# Side-chain swaps in a nanobody against a Pseudomonadota SH3 domain-containing protein

Target, an SH3 domain-containing protein from Pseudomonadota: MHYIFPDGTFVIATKSYQRFYDDPIVLKAGEAALPIGGKETDIEGWLWCRGDDGREGWVPESWLRQDGSRRIAIRDYNAIELSVASGDRLALIFSEGGYLFCRSREGETGWLPDGIMRLDAGN

Starting nanobody, numbered sequentially along the chain: EVQLVESGGGLVQTGGSLRLSCTASGSISSFIYMGWYRQVPGTQYELVAGIFSSGRTNYEDSVKGRFTISRDNAKNTLYLQMNSLKPEDTGMYYCAGRKRPLDFGSWGQGTQVTVSS

Here is the predicted structure of the unmutated complex.
């Protein structure tokens, strides 16, 4: 389920997380993603895909429309993850299927696992 | 659950080579991504090199051309060949693998690499 948050929504990391890869799949709207995974790699709502440039990563299935055996991105997507330390505060941009897309204080954006983030109820 | 154990670290002179191995207690073929990470005390972990199950690799810029990652699914082993070592390559090197999006993955306990000038 995709949910966009108002400007000024923040989360605080309750645990550290180290991103695994630096050069994952990136798609612009209209670009093809080829599902190349299966039972071992795909999870509900996320497909392991390869883009035309050979980069790979998990892509939200709901961000793709079917075109035969291919999938076509319906919006811009970047699979990059962030790394965080416990106590880090990040802007929350949106969520998808239990994962968060955030912006760091330094301006970097990327995915973080929901389970180690808590909403900063604000002030 | 798969256990990962690193080996092959040690003390080496500048310009030298080491080959790190990461042996798994079970099949590594289900890991969609495996990588080598390093940490200098007081710093965050840094991805050094990674390899997807497809064989596609990526490298941190400072090690490109000097380090080569490879995996041998039949031996359940991940390797890092490190050539032309520099003092700034000194650190604790960890092997890790992941099967699912944004999970914490399986991590080894690390092997020390020390490059003397």

All structures and binding effects described here were computed rather than measured, so even the plausible ones remain predictions.

## Phe52→Arg + Gly105→Pro

With Phe52→Arg + Gly105→Pro, the predicted interaction was severely undermined relative to the starting design, the first incumbent. In CDR2, Phe52 had rested against the target's Tyr21, Trp48 and Glu56, while Gly105 in CDR3 only grazed target Phe20. The candidate had no reliable pose, and the loss could not be assigned to either swap.

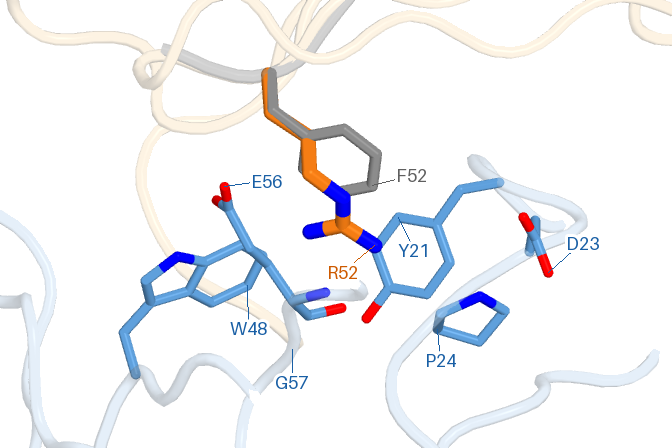
Phe52→Arg, laid onto the earlier pose near target Tyr21, Trp48 and Glu56, with the old side chain gray, the new one orange and target residues blue. These views use one predicted model apiece and draw its polar contacts as dashes; a bond that most other predictions lack is treated as absent in the text.

## Arg98→Pro

Predicted binding for Arg98→Pro was far worse than the incumbent's. This CDR3 arginine had formed a salt bridge with target Glu81, hydrogen-bonded to Tyr17 and lain against Phe20 and Trp58. No dependable pose emerged, but proline can supply neither the charge nor the hydrogen bond, which probably contributed.

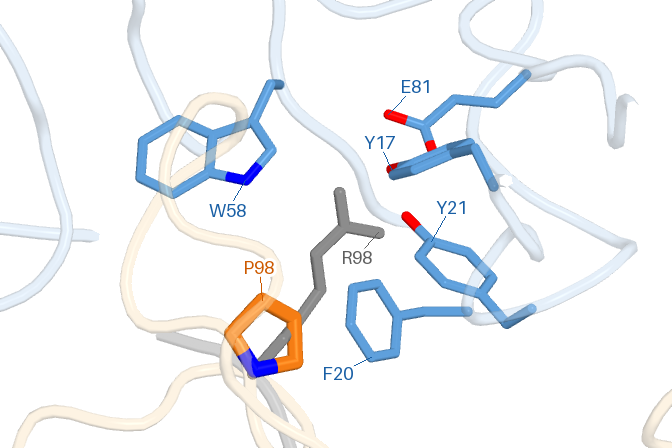
Arg98→Pro beside target Tyr17, Phe20, Trp58 and Glu81.

## Arg100→Thr

The modeled complex suggested that Arg100→Thr loosened binding. Arg100, in CDR3, had only brushed the target's Ile43 and Trp58, and the candidate could not be placed with confidence. Such light contacts did not explain the loss.

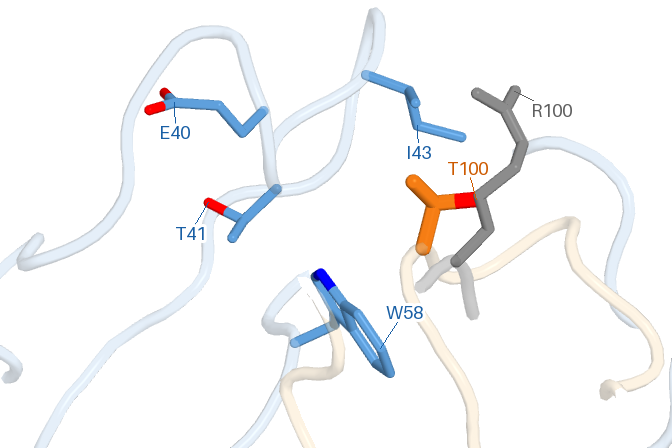
Arg100→Thr near target Glu40, Thr41, Ile43 and Trp58.

## Phe104→Leu

Phe104→Leu left the predicted interaction essentially undisturbed. The CDR3 phenylalanine had touched the target's Lys15, Tyr17 and Ile116, whereas leucine reached only Tyr17. The other two contacts appeared dispensable, and the incumbent stayed.

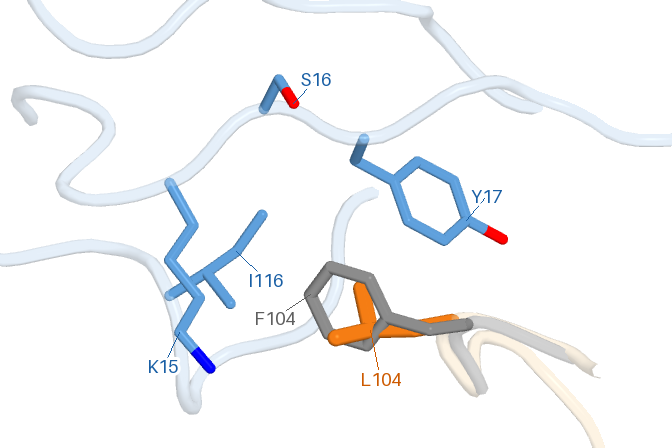
Phe104→Leu beside target Lys15, Tyr17 and Ile116.

## Asp103→Met + Phe104→Tyr

For Asp103→Met + Phe104→Tyr, computed binding fell below the incumbent's. Asp103 had sat at the fringe of target Tyr17 and Phe20. The pair removed a charge from CDR3 and added a hydroxyl to the neighboring ring, but without a trustworthy pose or separate tests, the cause stayed unresolved.

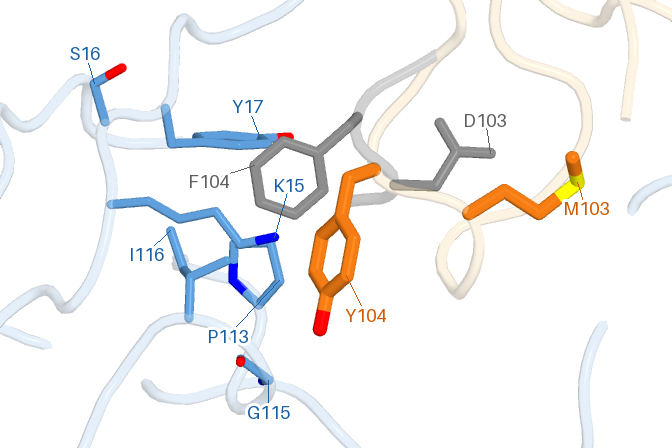
Asp103→Met + Phe104→Tyr, with target Lys15, Tyr17, Pro113 and Ile116.

## Ile32→Leu + Ser54→His

Modeling suggested that Ile32→Leu + Ser54→His tightened binding, and this candidate became the incumbent. In CDR1, Leu32 kept isoleucine's contacts with target Thr41, Trp48 and Trp58. In CDR2, serine's hydrogen bond to target Glu56 gave way to histidine packing against Glu56 and Ile36. The binder's Asn58 also gained a hydrogen bond to the backbone of target Asp22. Broader CDR2 contact may have helped, though neither swap was isolated.

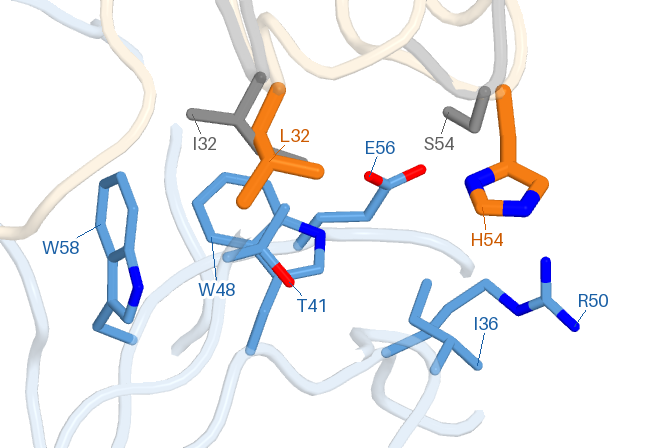
Ile32→Leu + Ser54→His among target Ile36, Thr41, Trp48, Glu56 and Trp58.

## Tyr33→Asp + Phe104→Tyr

Tyr33→Asp + Phe104→Tyr undermined the predicted interaction. In CDR1, Asp33 still met target Phe20 and Tyr21 and added a hydrogen bond to the latter. Tyr104 traded target Lys15 for Pro113. Meanwhile, binder Leu32 left Thr41 and Trp48 for Ile43, and framework Tyr37 lost its hydrogen bond to the Phe20 backbone. Burying a carboxylate against aromatic rings may have been costly, but Tyr104 had now appeared in two weaker candidates and could also have been responsible.

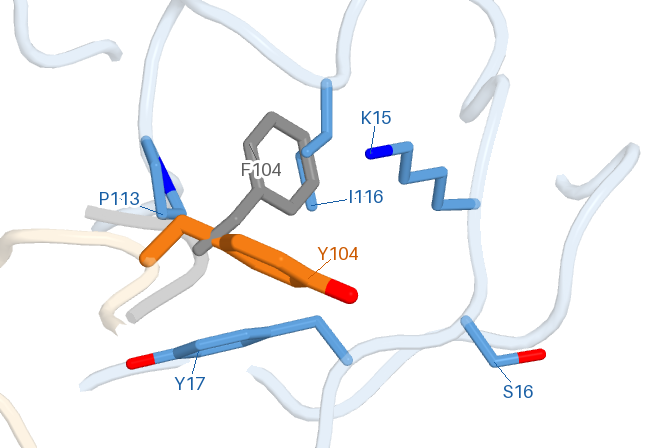
Phe104→Tyr near target Lys15, Tyr17, Pro113 and Ile116, with the old binder laid onto the new pose.

## Tyr33→Val

Predicted binding for Tyr33→Val was better than the incumbent's, and the swap was carried forward. Valine retained contact with target Phe20 and Tyr21. The binder's Tyr37 moved its hydrogen bond from the backbone of Phe20 to that of Arg19, and binder Arg98 gained one to target Tyr99, while Pro101 lost its own to that residue. A compact, nonpolar side chain may have let the nanobody settle more comfortably around the two rings.

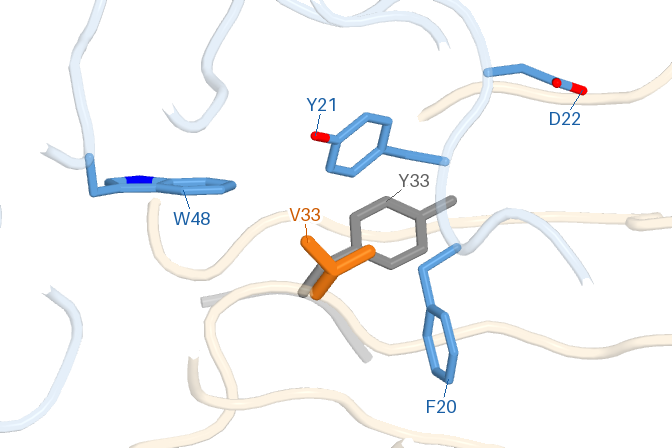
Tyr33→Val beside target Phe20, Tyr21, Asp22 and Trp48.

## Leu102→Lys

The modeled complex suggested that Leu102→Lys strengthened binding, making this candidate the incumbent. Leu102, in CDR3, had by then been lying against target Ile43, Gly98 and Tyr99, with a backbone hydrogen bond to Tyr99. Lysine gave up Ile43, kept the rest and added a salt bridge to Glu44. Its hydrocarbon stem apparently preserved the packing while its charged tip reached the acid. Binder His54 also picked up Ile36 packing and a backbone hydrogen bond to Glu56.

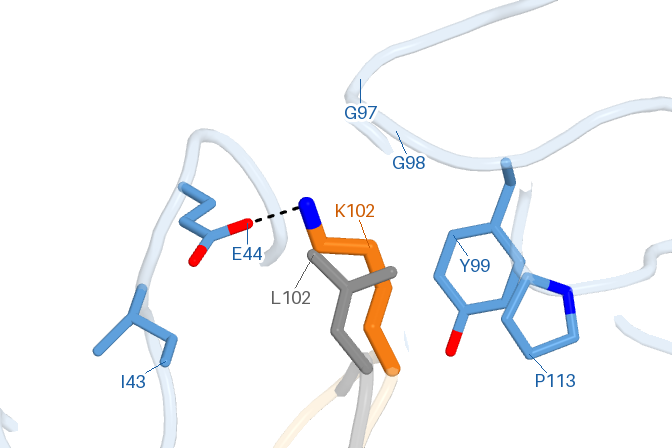
Leu102→Lys with target Ile43, Glu44, Gly98 and Tyr99.

## Ala96→Tyr + Arg98→Lys

Ala96→Tyr + Arg98→Lys sharply weakened the predicted interaction. Both original CDR3 residues had touched target Phe20, and Arg98 had also linked Tyr17, Tyr99 and Glu81. No credible pose was found. Tyrosine may have crowded Phe20, or lysine may have failed to reproduce arginine's several hydrogen bonds despite keeping its charge.

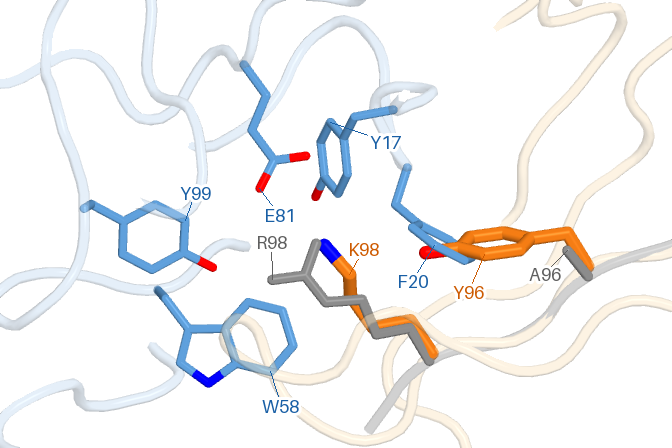
Ala96→Tyr + Arg98→Lys, laid onto the earlier pose near target Tyr17, Phe20, Glu81 and Tyr99.

## Asp103→Thr

Computed binding for Asp103→Thr was about equal to that of the incumbent, which was retained. Aspartate had skimmed target Phe20, and threonine skimmed Tyr17 instead. Although a few contacts shifted elsewhere, this peripheral position did not seem to need its charge.

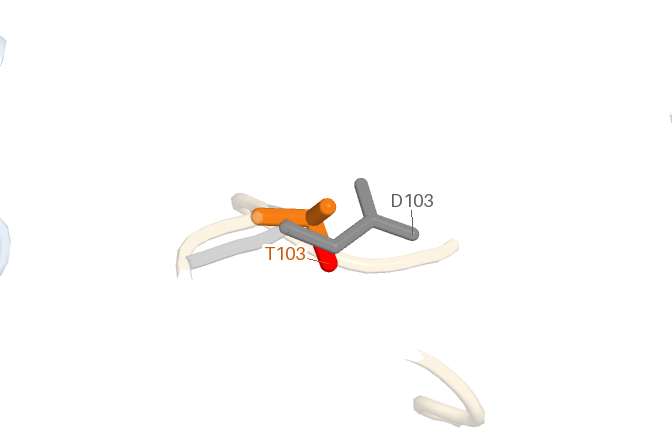
Asp103→Thr, with no target residue close enough to be drawn.

## Val33→Tyr + Arg98→Tyr

Modeling suggested that Val33→Tyr + Arg98→Tyr loosened binding greatly. Tyr33 met the same two target rings as valine. Tyr98 lay against target Phe20, Tyr21 and Trp48 and hydrogen-bonded to Trp58, but arginine's links to Tyr17, Tyr99 and Glu81 were gone. This candidate alone could not show which swap mattered.

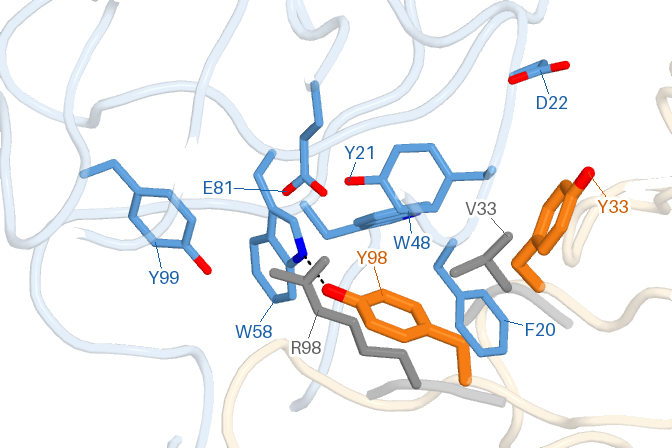
Val33→Tyr + Arg98→Tyr among target Phe20, Tyr21, Trp48, Trp58 and Glu81.

## Val33→Tyr

With Val33→Tyr alone, the predicted interaction was heavily undermined. Contact with target Phe20 and Tyr21 persisted, but binder Tyr37 returned its hydrogen bond from the Arg19 backbone to Phe20. The binder's Phe52 lost target Pro24, and its Arg100 exchanged Ile43 for Thr41. This mirrored the earlier gain with valine and suggested that bulk here changed how the whole nanobody sat.

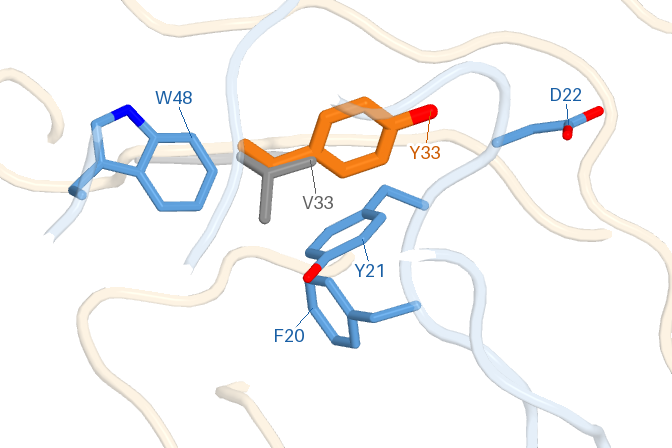
Val33→Tyr beside target Phe20, Tyr21, Asp22 and Trp48.

## His54→Ser + Arg98→Tyr

For His54→Ser + Arg98→Tyr, predicted binding was far below the incumbent's. Ser54 hydrogen-bonded to target Glu56 but lacked histidine's packing on it and on Ile36. Tyr98 rested on target Phe20 and Tyr21 with none of arginine's polar links, and binder Val33 and Ala96 both lost Phe20. The serine's share of the loss could not be separated out.

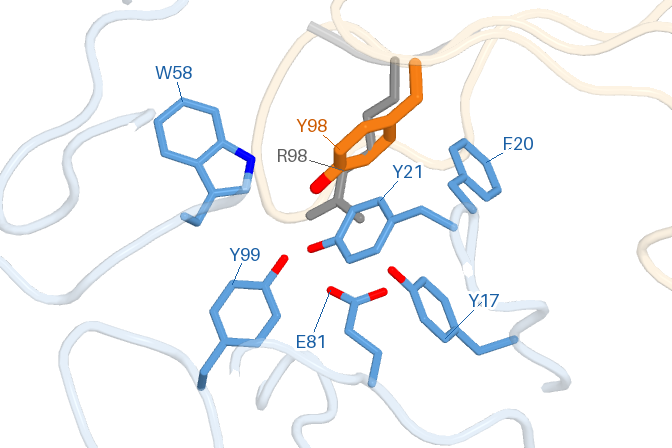
Arg98→Tyr near target Tyr17, Phe20, Tyr21, Glu81 and Tyr99.

## Arg98→Tyr

The modeled complex suggested that Arg98→Tyr by itself loosened binding drastically. Tyrosine packed against target Phe20 and Tyr21 and hydrogen-bonded to Trp58, and binder Lys102 gained a salt bridge with Asp114. These evidently did not replace the Glu81 salt bridge and the hydrogen bonds to Tyr17 and Tyr99. Every candidate lacking Arg98 had fared far worse, consistent with a site that suits a long, charged side chain with several hydrogen-bond donors.

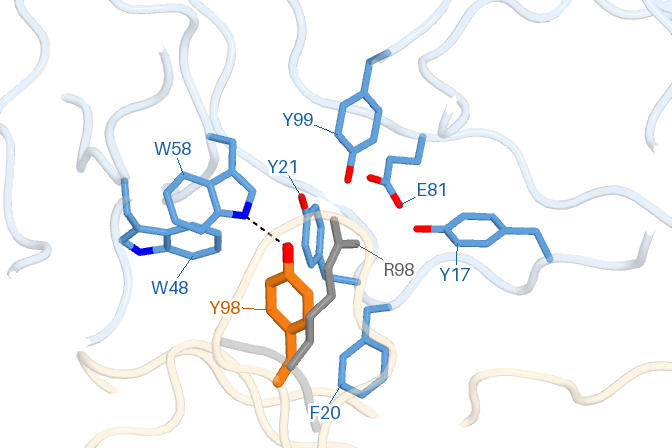
Arg98→Tyr among target Tyr17, Phe20, Tyr21, Trp58, Glu81 and Tyr99.

## Gly105→Pro

Gly105→Pro severely undermined the predicted interaction. Proline pressed against target Phe20, which glycine had scarcely reached. Binder Tyr37 also gained contacts with Phe20, while framework Trp107 lost its own. The contacts hardly accounted for so large a drop, so proline may have restricted a backbone shape that CDR3 needed. This swap might also have sufficed to weaken the first candidate, leaving the effect of Phe52→Arg unknown.

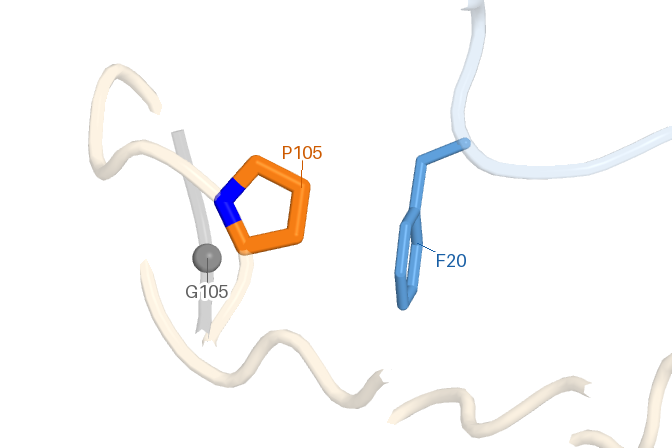
Gly105→Pro beside target Phe20.

## Arg100→Ser

Computed binding for Arg100→Ser was worse than the incumbent's. Arginine had packed against target Ile43, whereas serine made only glancing contact with Glu40, Thr41, Ile43 and Trp58. Binder Lys102 lost its hold on target Gly98 and Tyr99, and the backbone hydrogen bond to Tyr99 passed to Pro101. Since threonine had also done worse, arginine's length or charge may have helped position the loop beside this acidic patch.

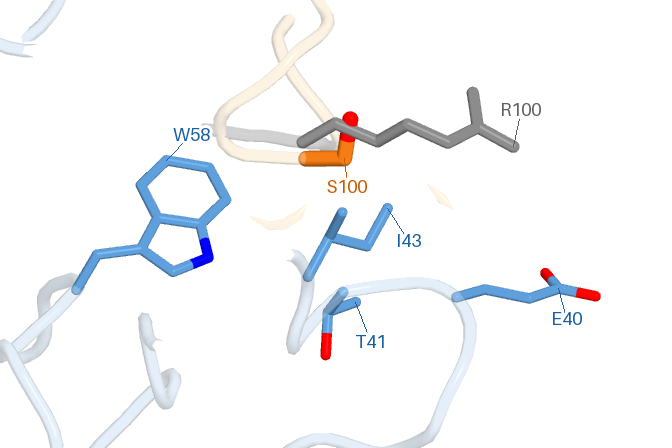
Arg100→Ser near target Glu40, Thr41, Ile43 and Trp58.

## The resulting design and the target's preferences

The best design carried Ile32→Leu + Tyr33→Val + Ser54→His + Leu102→Lys. It was predicted to bind far better than the start, with moderate confidence in the modeled interface.

Final nanobody: EVQLVESGGGLVQTGGSLRLSCTASGSISSFLVMGWYRQVPGTQYELVAGIFSHGRTNYEDSVKGRFTISRDNAKNTLYLQMNSLKPEDTGMYYCAGRKRPKDFGSWGQGTQVTVSS

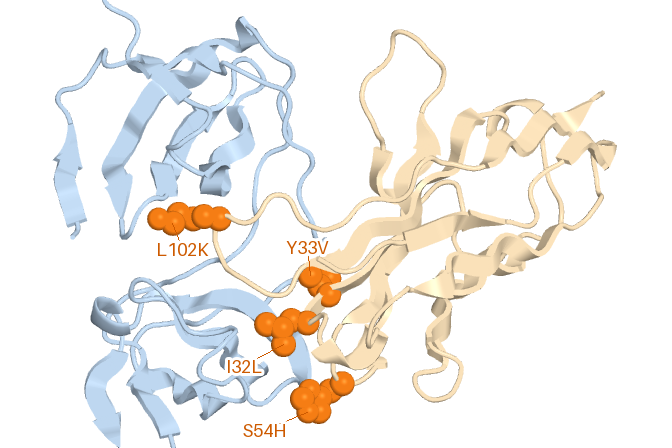
The whole final complex, with the target pale blue, the binder pale orange and side chains that differ from the start as orange spheres.

The predictions favored close packing around the target's Phe20 and Tyr21, with a compact nonpolar residue such as valine at binder position 33 and the binder's Ala96 and Gly105 left small. They most consistently favored arginine at binder position 98, linking target Tyr17, Glu81 and Tyr99. Further along CDR3, they preferred Arg100 beside target Ile43, and a lysine at 102 able to pack on Tyr99 while pairing with Glu44.

Binder Leu32 and His54 were favored as a pair, covering target Trp48 and Trp58 and target Ile36 and Glu56, respectively. Phe52 supplied aromatic packing against Tyr21 and Trp48, though it was never changed alone. Binder positions 103 and 104 tolerated threonine and leucine, respectively, without predicted gain.

The predictions argued against replacing Arg98, restoring tyrosine at 33, shortening Arg100 to a small polar residue or putting proline at 105. Asp33, Tyr96 and Tyr104 remained suspect only as members of weaker pairs. Added aromatic contact did not make up for losing the polar links around the target's Glu81.